The target is the twitching motility protein PilT, from Pseudomonadota.

Target sequence: MNYLLDTHTFLWAAFSPNKLSAKAREAIRLAENQVSVSSVSFWEISLKYTLGKIELSNCTPADMPDIATQMGIEIVQLGAQETASFYQLPKVAHKDPFDRMIIWQAIQQQRILVSKDANFPEYRQFGLKVLW

Starting antibody Fv, numbered sequentially along each chain: VH: EVQLVQSGAEVKKPGSSVKVSCKASGYTFTDHDISWVRQAPGQGLEWMGEINPEEDYAYYAQKFQGRVTITADESTSTAYMELSSLRSEDTAVYYCARISDEGYQWLDYWGQGTLVTVSS VL: NFMLTQPHSVSESPGKTVTISCTRSSGNGKFLDVQWYQQRPGSAPTTVIYRANKRPSGVPDRFSGSIDSSSNSASLTISGLKTEDEADYYCQSFDPFLGTIVFGGGTKLTVL

Predicted complex (target, then binder):
Amino acid sequence: MNYLLDTHTFLWAAFSPNKLSAKAREAIRLAENQVSVSSVSFWEISLKYTLGKIELSNCTPADMPDIATQMGIEIVQLGAQETASFYQLPKVAHKDPFDRMIIWQAIQQQRILVSKDANFPEYRQFGLKVLW
Amino acid sequence: EVQLVQSGAEVKKPGSSVKVSCKASGYTFTDHDISWVRQAPGQGLEWMGEINPEEDYAYYAQKFQGRVTITADESTSTAYMELSSLRSEDTAVYYCARISDEGYQWLDYWGQGTLVTVSS
Amino acid sequence: NFMLTQPHSVSESPGKTVTISCTRSSGNGKFLDVQWYQQRPGSAPTTVIYRANKRPSGVPDRFSGSIDSSSNSASLTISGLKTEDEADYYCQSFDPFLGTIVFGGGTKLTVL
Repeated sequence: MNYLLDTHTFLWAAFSPNKLSAKAREAIRLAENQVSVSSVSFWEISLKYTLGKIELSNCTPADMPDIATQMGIEIVQLGAQETASFYQLPKVAHKDPFDRMIIWQAIQQQRILVSKDANFPEYRQFGLKVLW
Repeated sequence: EVQLVQSGAEVKKPGSSVKVSCKASGYTFTDHDISWVRQAPGQGLEWMGEINPEEDYAYYAQKFQGRVTITADESTSTAYMELSSLRSEDTAVYYCARISDEGYQWLDYWGQGTLVTVSS
Repeated sequence: NFMLTQPHSVSESPGKTVTISCTRSSGNGKFLDVQWYQQRPGSAPTTVIYRANKRPSGVPDRFSGSIDSSSNSASLTISGLKTEDEADYYCQSFDPFLGTIVFGGGTKLTVL
């Protein structure tokens, strides 16, 4: 199975795995699964850190790519074609651009998005698969 | 006040099983995972596994996979650890400990410990 | 995966300062997180430091912690040493690759 973590799921996997659902924690731990995080999540972490909306202990957002690698998590880069095609993701009431870009990556790359966010199942009609 | 109260000491024969209880009070039981940690005489601490009581889902250290079963009963606010196929090297004090909800995997409250002695 | 190495024992006189080290074996990424537990003889462990340098409520401020990621090392420092501080001390971290808690081997502190 090929999974993409949303930003909160990535942070919980790294620092607070007891906040993951049983399904999410199992999906991340099984060696047969390919688990990934988007570079968009690193941007979101960096922004929210400077705004005081997240706290990191003994590290900074600059450490997040190395932490992902330490965990065996693949980093998904933003490609120009993928980014430019974002306009094709239909608009819904949910407006967060970080979330919407991560969702678009999951759809385009056929990855199962691992997320607790109640707004994400609405995107299933556009081809998103969600696990929690 | 948060308390973890464990069942009493046990003497077991090799090849048998033991089930240790850990009754939690002073907090909402499903809000925190419970870890199990053992300590052989004169030795250090060894993590065995943990349970998420809300999900009723347990994780085990590889060393204990297949021999240990960790469960929880929400109605009694009690976690259990069962270790099977006991050997003399399983003689230890067994602790339950609560994982904090303040981030990172740290153990904020500990039970008093349960001595399990495995002898012929 | 990694191991946490502590000195087997340390000793110091009442009123002095002692430092107990915890060294992570080689591993991927920075050494970012460590907890410290105190265990008096015949008693359950209690937490004295979490997240490298924070004290739980009720722990005296003479207990302090630090972490040096560049040397893969963490330290517990106890100033104004008291005879009641005589105990075993364990460091602990989380291995995010295995998803497991890792303890150090423990350090016996003797107050003479």

The complexes described here are computed models, and every binding outcome is a prediction drawn from them, not a measurement.

## Variant 1: heavy 59

Mutating heavy Tyr59 to Pro ranks far below the starting design, which remains the incumbent. The CDR-H2 tyrosine lies against target Arg25, whereas the variant cannot be placed reliably on PilT. Proline removes the aromatic ring and may also distort the backbone.

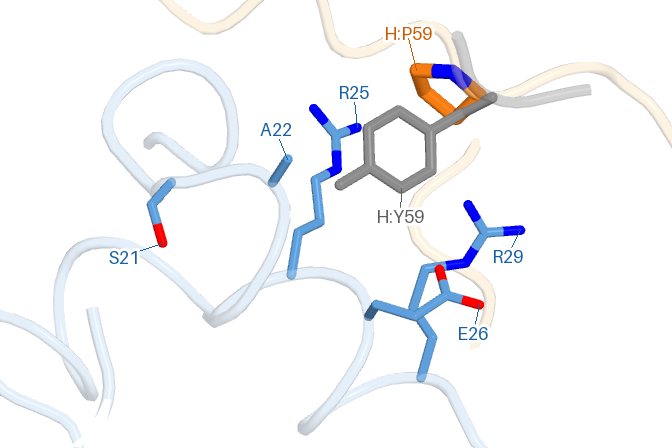
Heavy Tyr59 to Pro near target Arg25 and Arg29, with the old side chain gray, the new one orange and target residues blue. These views use one predicted model apiece and draw its polar contacts as dashes; some don't hold up in repeat predictions, and the text doesn't count them.

## Variant 2: heavy 105 and light 28

With heavy Gln105 to Met and light Asn28 to Lys, predicted binding is essentially unchanged, and neither is kept. Methionine retains the contact with target Pro17 and adds Asn18, while lysine gives up a backbone hydrogen bond to target Gln70. CDR-H3 makes further contacts, so gains and losses may cancel.

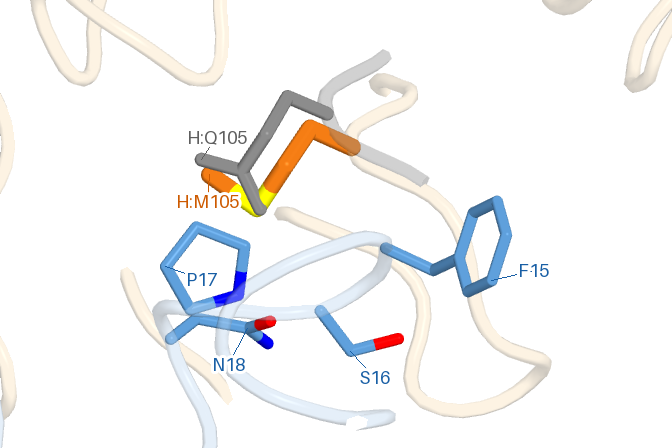
Heavy Gln105 to Met beside target Pro17 and Asn18.

## Variant 3: light 32 and 96

Light Leu32 to Asn with light Pro96 to Asp ranks far worse and is dropped. In the incumbent, the leucine rests on target Cys59 and Ile67, and the proline on target Met71. The variant has no dependable pose. Polar groups probably suit this greasy surface poorly, though either mutation could be responsible.

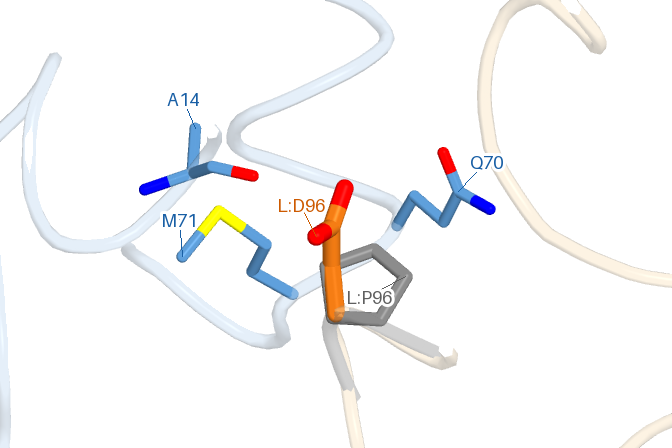
Light Pro96 to Asp, overlaid on the incumbent's pose, near target Ala14, Gln70 and Met71.

## Variant 4: heavy 33 and 99

Heavy Asp33 to Tyr with heavy Ile99 to Leu scores far above the incumbent and replaces it. Tyrosine packs against target Asn18, as aspartate did, and leucine settles against the same residue, which isoleucine only grazed. Heavy Gln105 gains a hydrogen bond to target Asn18, and the heavy Tyr104 backbone gains one to target Ser16. The pair seems to enclose the asparagine more snugly.

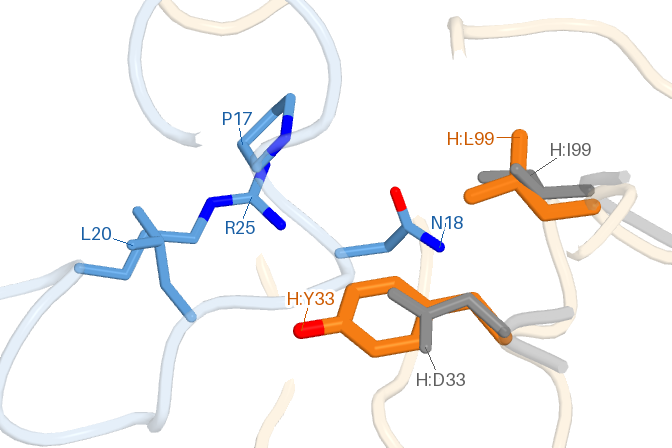
Heavy Asp33 to Tyr and heavy Ile99 to Leu around target Pro17 and Asn18.

## Variant 5: heavy 57 and light 28

Combining heavy Tyr57 to His with light Asn28 to Tyr ranks about level, so the incumbent stays. Histidine still meets target Ala22 but loses the packing and hydrogen bond with Glu26. Light 28 loses its backbone hydrogen bond to target Gln70. Neither bond appears essential.

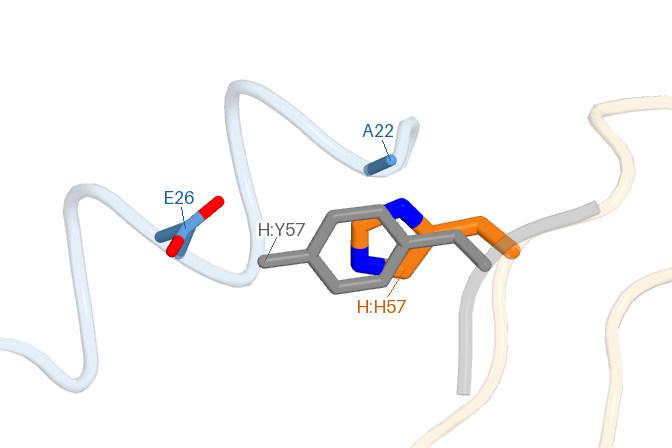
Heavy Tyr57 to His beside target Ala22 and Glu26.

## Variant 6: heavy 59 and 104

For heavy Tyr59 to Trp with heavy Tyr104 to Ser, predicted binding is sharply reduced, and the pair is discarded. No convincing complex emerges. Serine cannot replace a ring that lies on target Phe15 and Ser57, and tryptophan may crowd target Arg25, but the two effects cannot be separated.

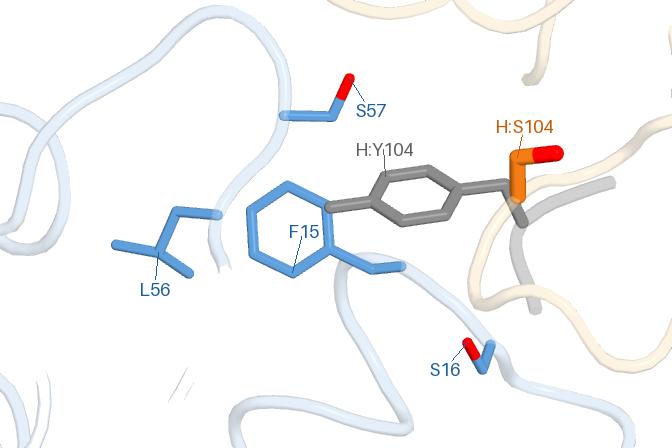
Heavy Tyr104 to Ser near target Phe15, Ser16 and Ser57.

## Variant 7: light 31

Light Phe31 to Leu ranks higher and becomes the incumbent. Neither side chain makes a lasting contact with PilT. Elsewhere, the light Gly99 backbone gains a hydrogen bond to target Arg25, while light Leu32 and Arg51 lose their backbone bonds to target Asn58. The benefit is presumably indirect, perhaps through the shape of CDR-L1.

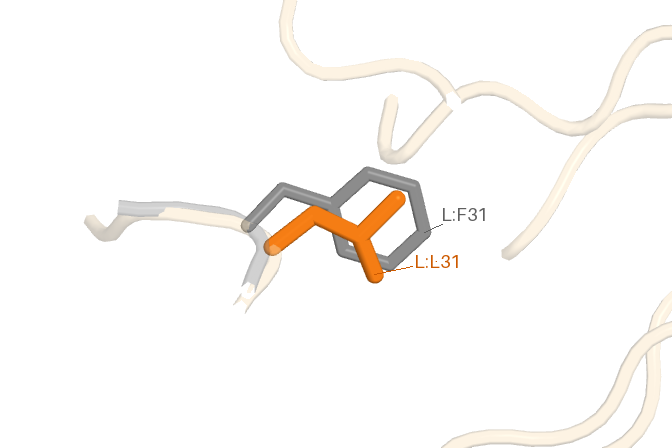
Light Phe31 to Leu, with no target residue close enough to draw.

## Variant 8: heavy 99

Returning heavy Leu99 to Ile scores below the incumbent, so leucine stays. Both isomers touch target Asn18, but with isoleucine heavy Gln105 no longer hydrogen-bonds to it. This isolates a contribution from the leucine, possibly because branching next to the backbone fits less well here.

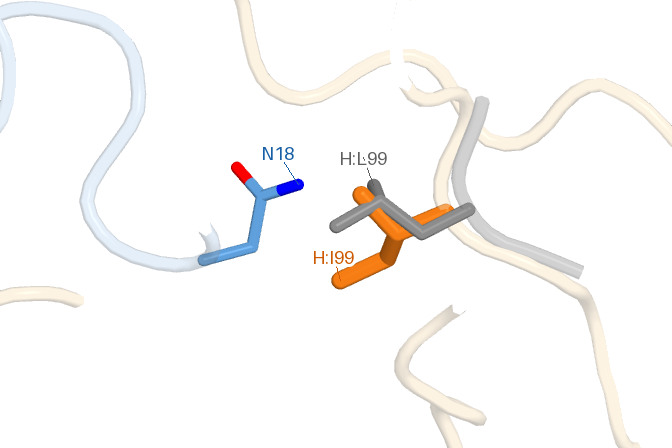
Heavy Leu99 to Ile beside target Asn18.

## Variant 9: heavy 50 and light 32

Heavy Glu50 to Trp with light Leu32 to Asp ranks far lower and is set aside. The glutamate forms a salt bridge with target Arg25, and the leucine covers target Ile67. The variant finds no reliable pose, plausibly because it loses that charge pair, puts a charge against a hydrophobic patch, or both.

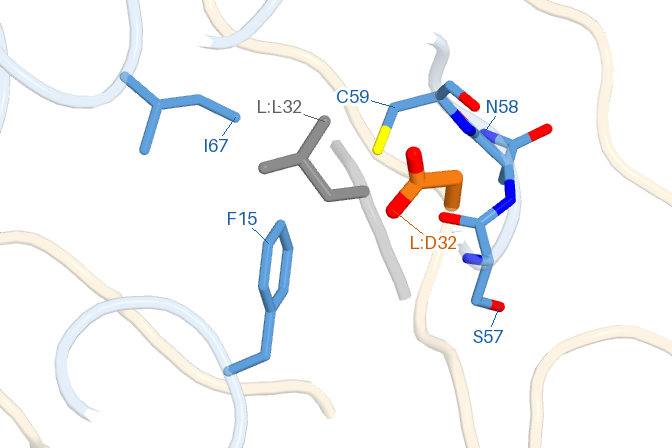
Light Leu32 to Asp, overlaid on the incumbent's pose, near target Phe15, Cys59 and Ile67.

## Variant 10: light 99

Light Gly99 to Asp improves predicted binding and is carried forward. Glycine offers only a backbone hydrogen bond to target Arg25. Aspartate forms salt bridges with both target Arg25 and Arg29 and packs against the latter. These arginines sit one helical turn apart, and a carboxylate serving both likely explains the gain. Heavy Tyr33 also adds a hydrogen bond to the target Asn18 backbone.

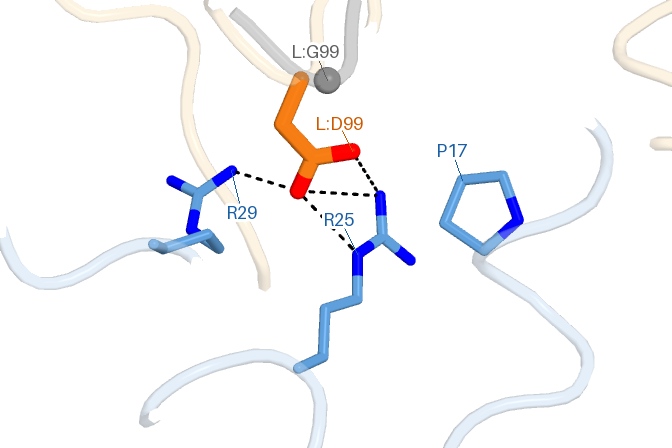
Light Gly99 to Asp with target Pro17, Arg25 and Arg29.

## Variant 11: heavy 105 and light 28

Heavy Gln105 to Glu with light Asn28 to Tyr ranks worse, and the incumbent holds. Glutamate stays on target Pro17, but the hydrogen bond to Asn18 moves to that residue's backbone. Light 28 only brushes target Gln70 either way. Since the tyrosine is tolerated in variant 5, glutamate is the likelier cause.

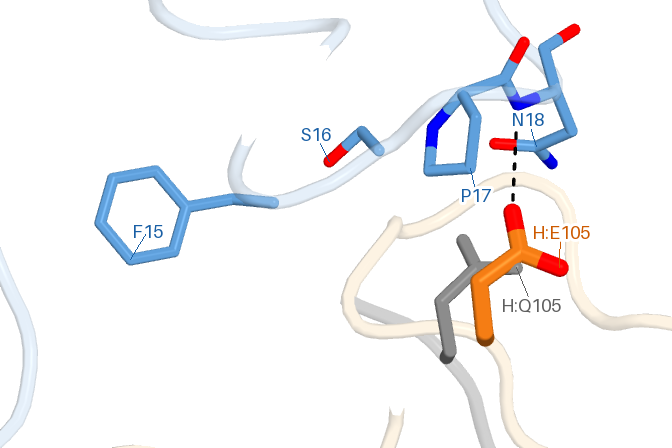
Heavy Gln105 to Glu near target Pro17 and Asn18.

## Variant 12: light 94

Changing light Phe94 to Leu reduces predicted binding, so phenylalanine is retained. Leucine keeps the contact with target Pro17 and adds Phe15, but heavy Tyr104 loses its packing on target Phe15 and its hydrogen bonds to Ser16 and Ser57. The light-chain ring may help hold CDR-H3 in place.

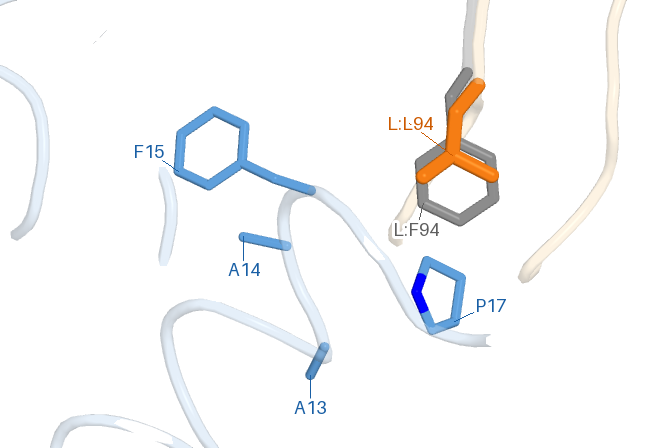
Light Phe94 to Leu beside target Ala14, Phe15 and Pro17.

## Variant 13: light 98

Light Leu98 to Arg scores about the same as the incumbent and is not adopted. Both side chains merely skim target Arg29, which suggests a peripheral position. Light Lys30 stops packing against target Asp63 at no evident cost.

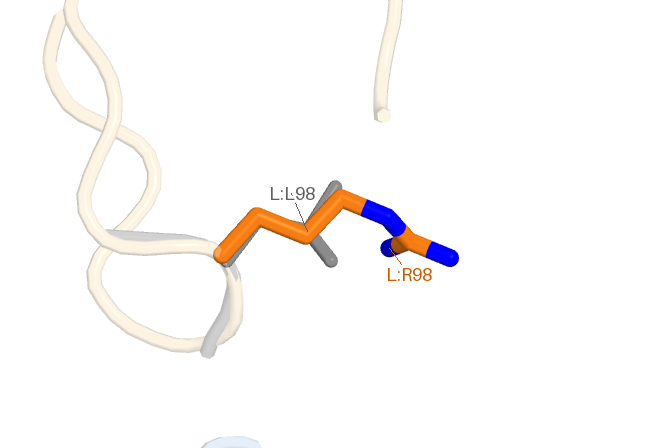
Light Leu98 to Arg, with no target residue within drawing range.

## Variant 14: light 29

Light Gly29 to Arg leaves the ranking much as it was, and glycine stays. Arginine lies against target Gln70, which glycine hardly reaches. New hydrogen bonds form elsewhere, but those from heavy Tyr104 to target Ser57 and heavy Gln105 to target Asn18 disappear, apparently an even trade.

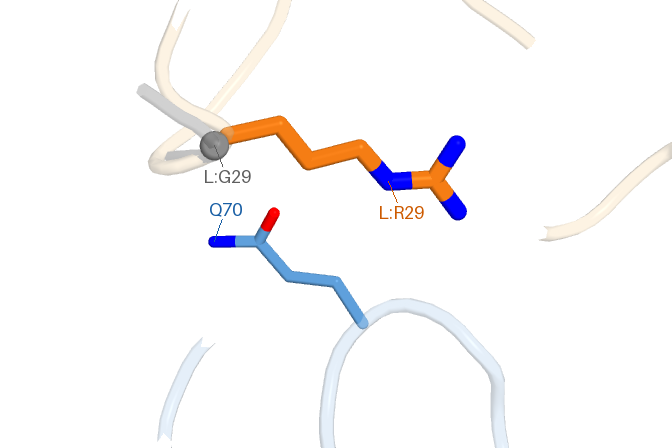
Light Gly29 to Arg beside target Gln70.

## Variant 15: heavy 101

With heavy Asp101 to Glu, predicted binding is about unchanged, and the incumbent stands. Aspartate makes only glancing contact with target Lys19, and glutamate with Asn18 and Lys19, so the extra length yields no salt bridge. The same two hydrogen bonds are lost as in variant 14, while others appear.

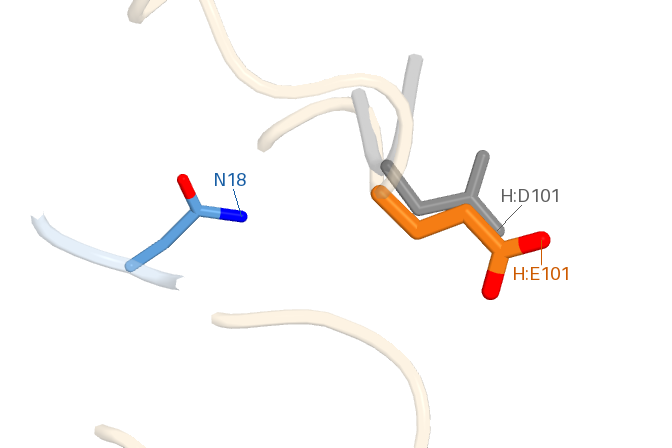
Heavy Asp101 to Glu near target Asn18.

## Variant 16: heavy 105

Heavy Gln105 to Ile ranks lower and is not kept. Isoleucine packs against target Pro17 and Asn18 but cannot make glutamine's hydrogen bond to the latter. That is probably only part of the reason, since variants 14 and 15 lose the bond without penalty. Unbranched methionine is tolerated in variant 2, so shape may also matter.

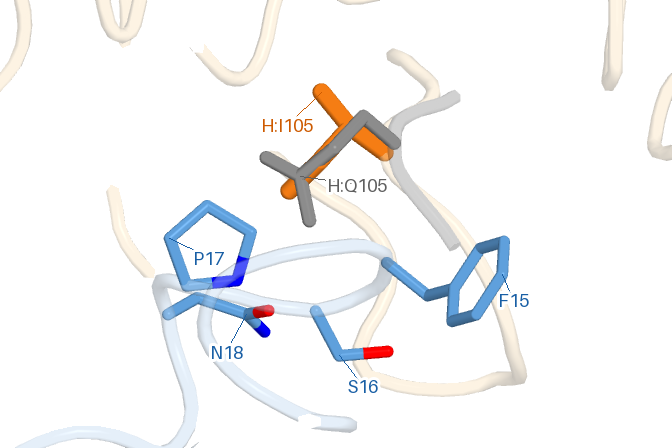
Heavy Gln105 to Ile beside target Pro17 and Asn18.

## The final design

The best design is variant 10, which ranks far above the start. It carries heavy Asp33 to Tyr, heavy Ile99 to Leu, light Phe31 to Leu and light Gly99 to Asp, and its interface is modeled with confidence.

Final sequence: VH: EVQLVQSGAEVKKPGSSVKVSCKASGYTFTDHYISWVRQAPGQGLEWMGEINPEEDYAYYAQKFQGRVTITADESTSTAYMELSSLRSEDTAVYYCARLSDEGYQWLDYWGQGTLVTVSS VL: NFMLTQPHSVSESPGKTVTISCTRSSGNGKLLDVQWYQQRPGSAPTTVIYRANKRPSGVPDRFSGSIDSSSNSASLTISGLKTEDEADYYCQSFDPFLDTIVFGGGTKLTVL

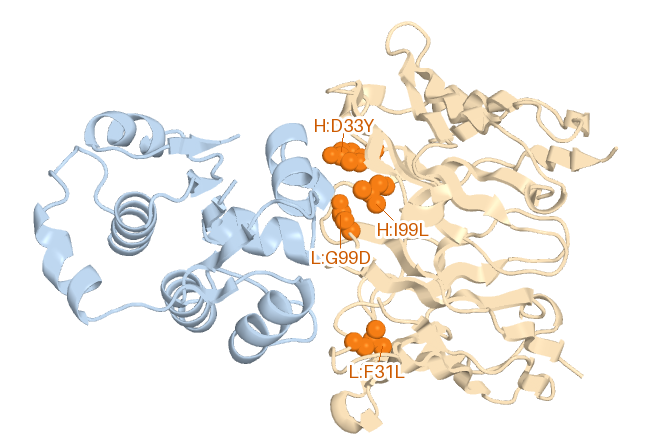
The final complex, with PilT pale blue, the antibody pale orange and side chains that differ from the start as orange spheres.

## What PilT wants from a binder

The predictions favor a close fit around target Pro17 and Asn18, with leucine at heavy 99, glutamine at heavy 105 and phenylalanine at light 94. Tyrosine at heavy 33 joins them, though it is never tested alone. Facing target Arg25 and Arg29, they favor acidic side chains, most clearly light Asp99, alongside heavy Glu50 and the ring of heavy Tyr59. Just off the interface, light 31 does better as leucine than as phenylalanine.

Paired mutations suggest keeping an aromatic ring at heavy 104 against target Phe15, and nonpolar residues at light 32 and 96 against target Ile67 and Met71. The predictions disfavor polar replacements on that surface, proline at heavy 59, and isoleucine at heavy 99 or 105. The mutations tried at light 28, 29 and 98 and heavy 57 and 101 bring no predicted gain.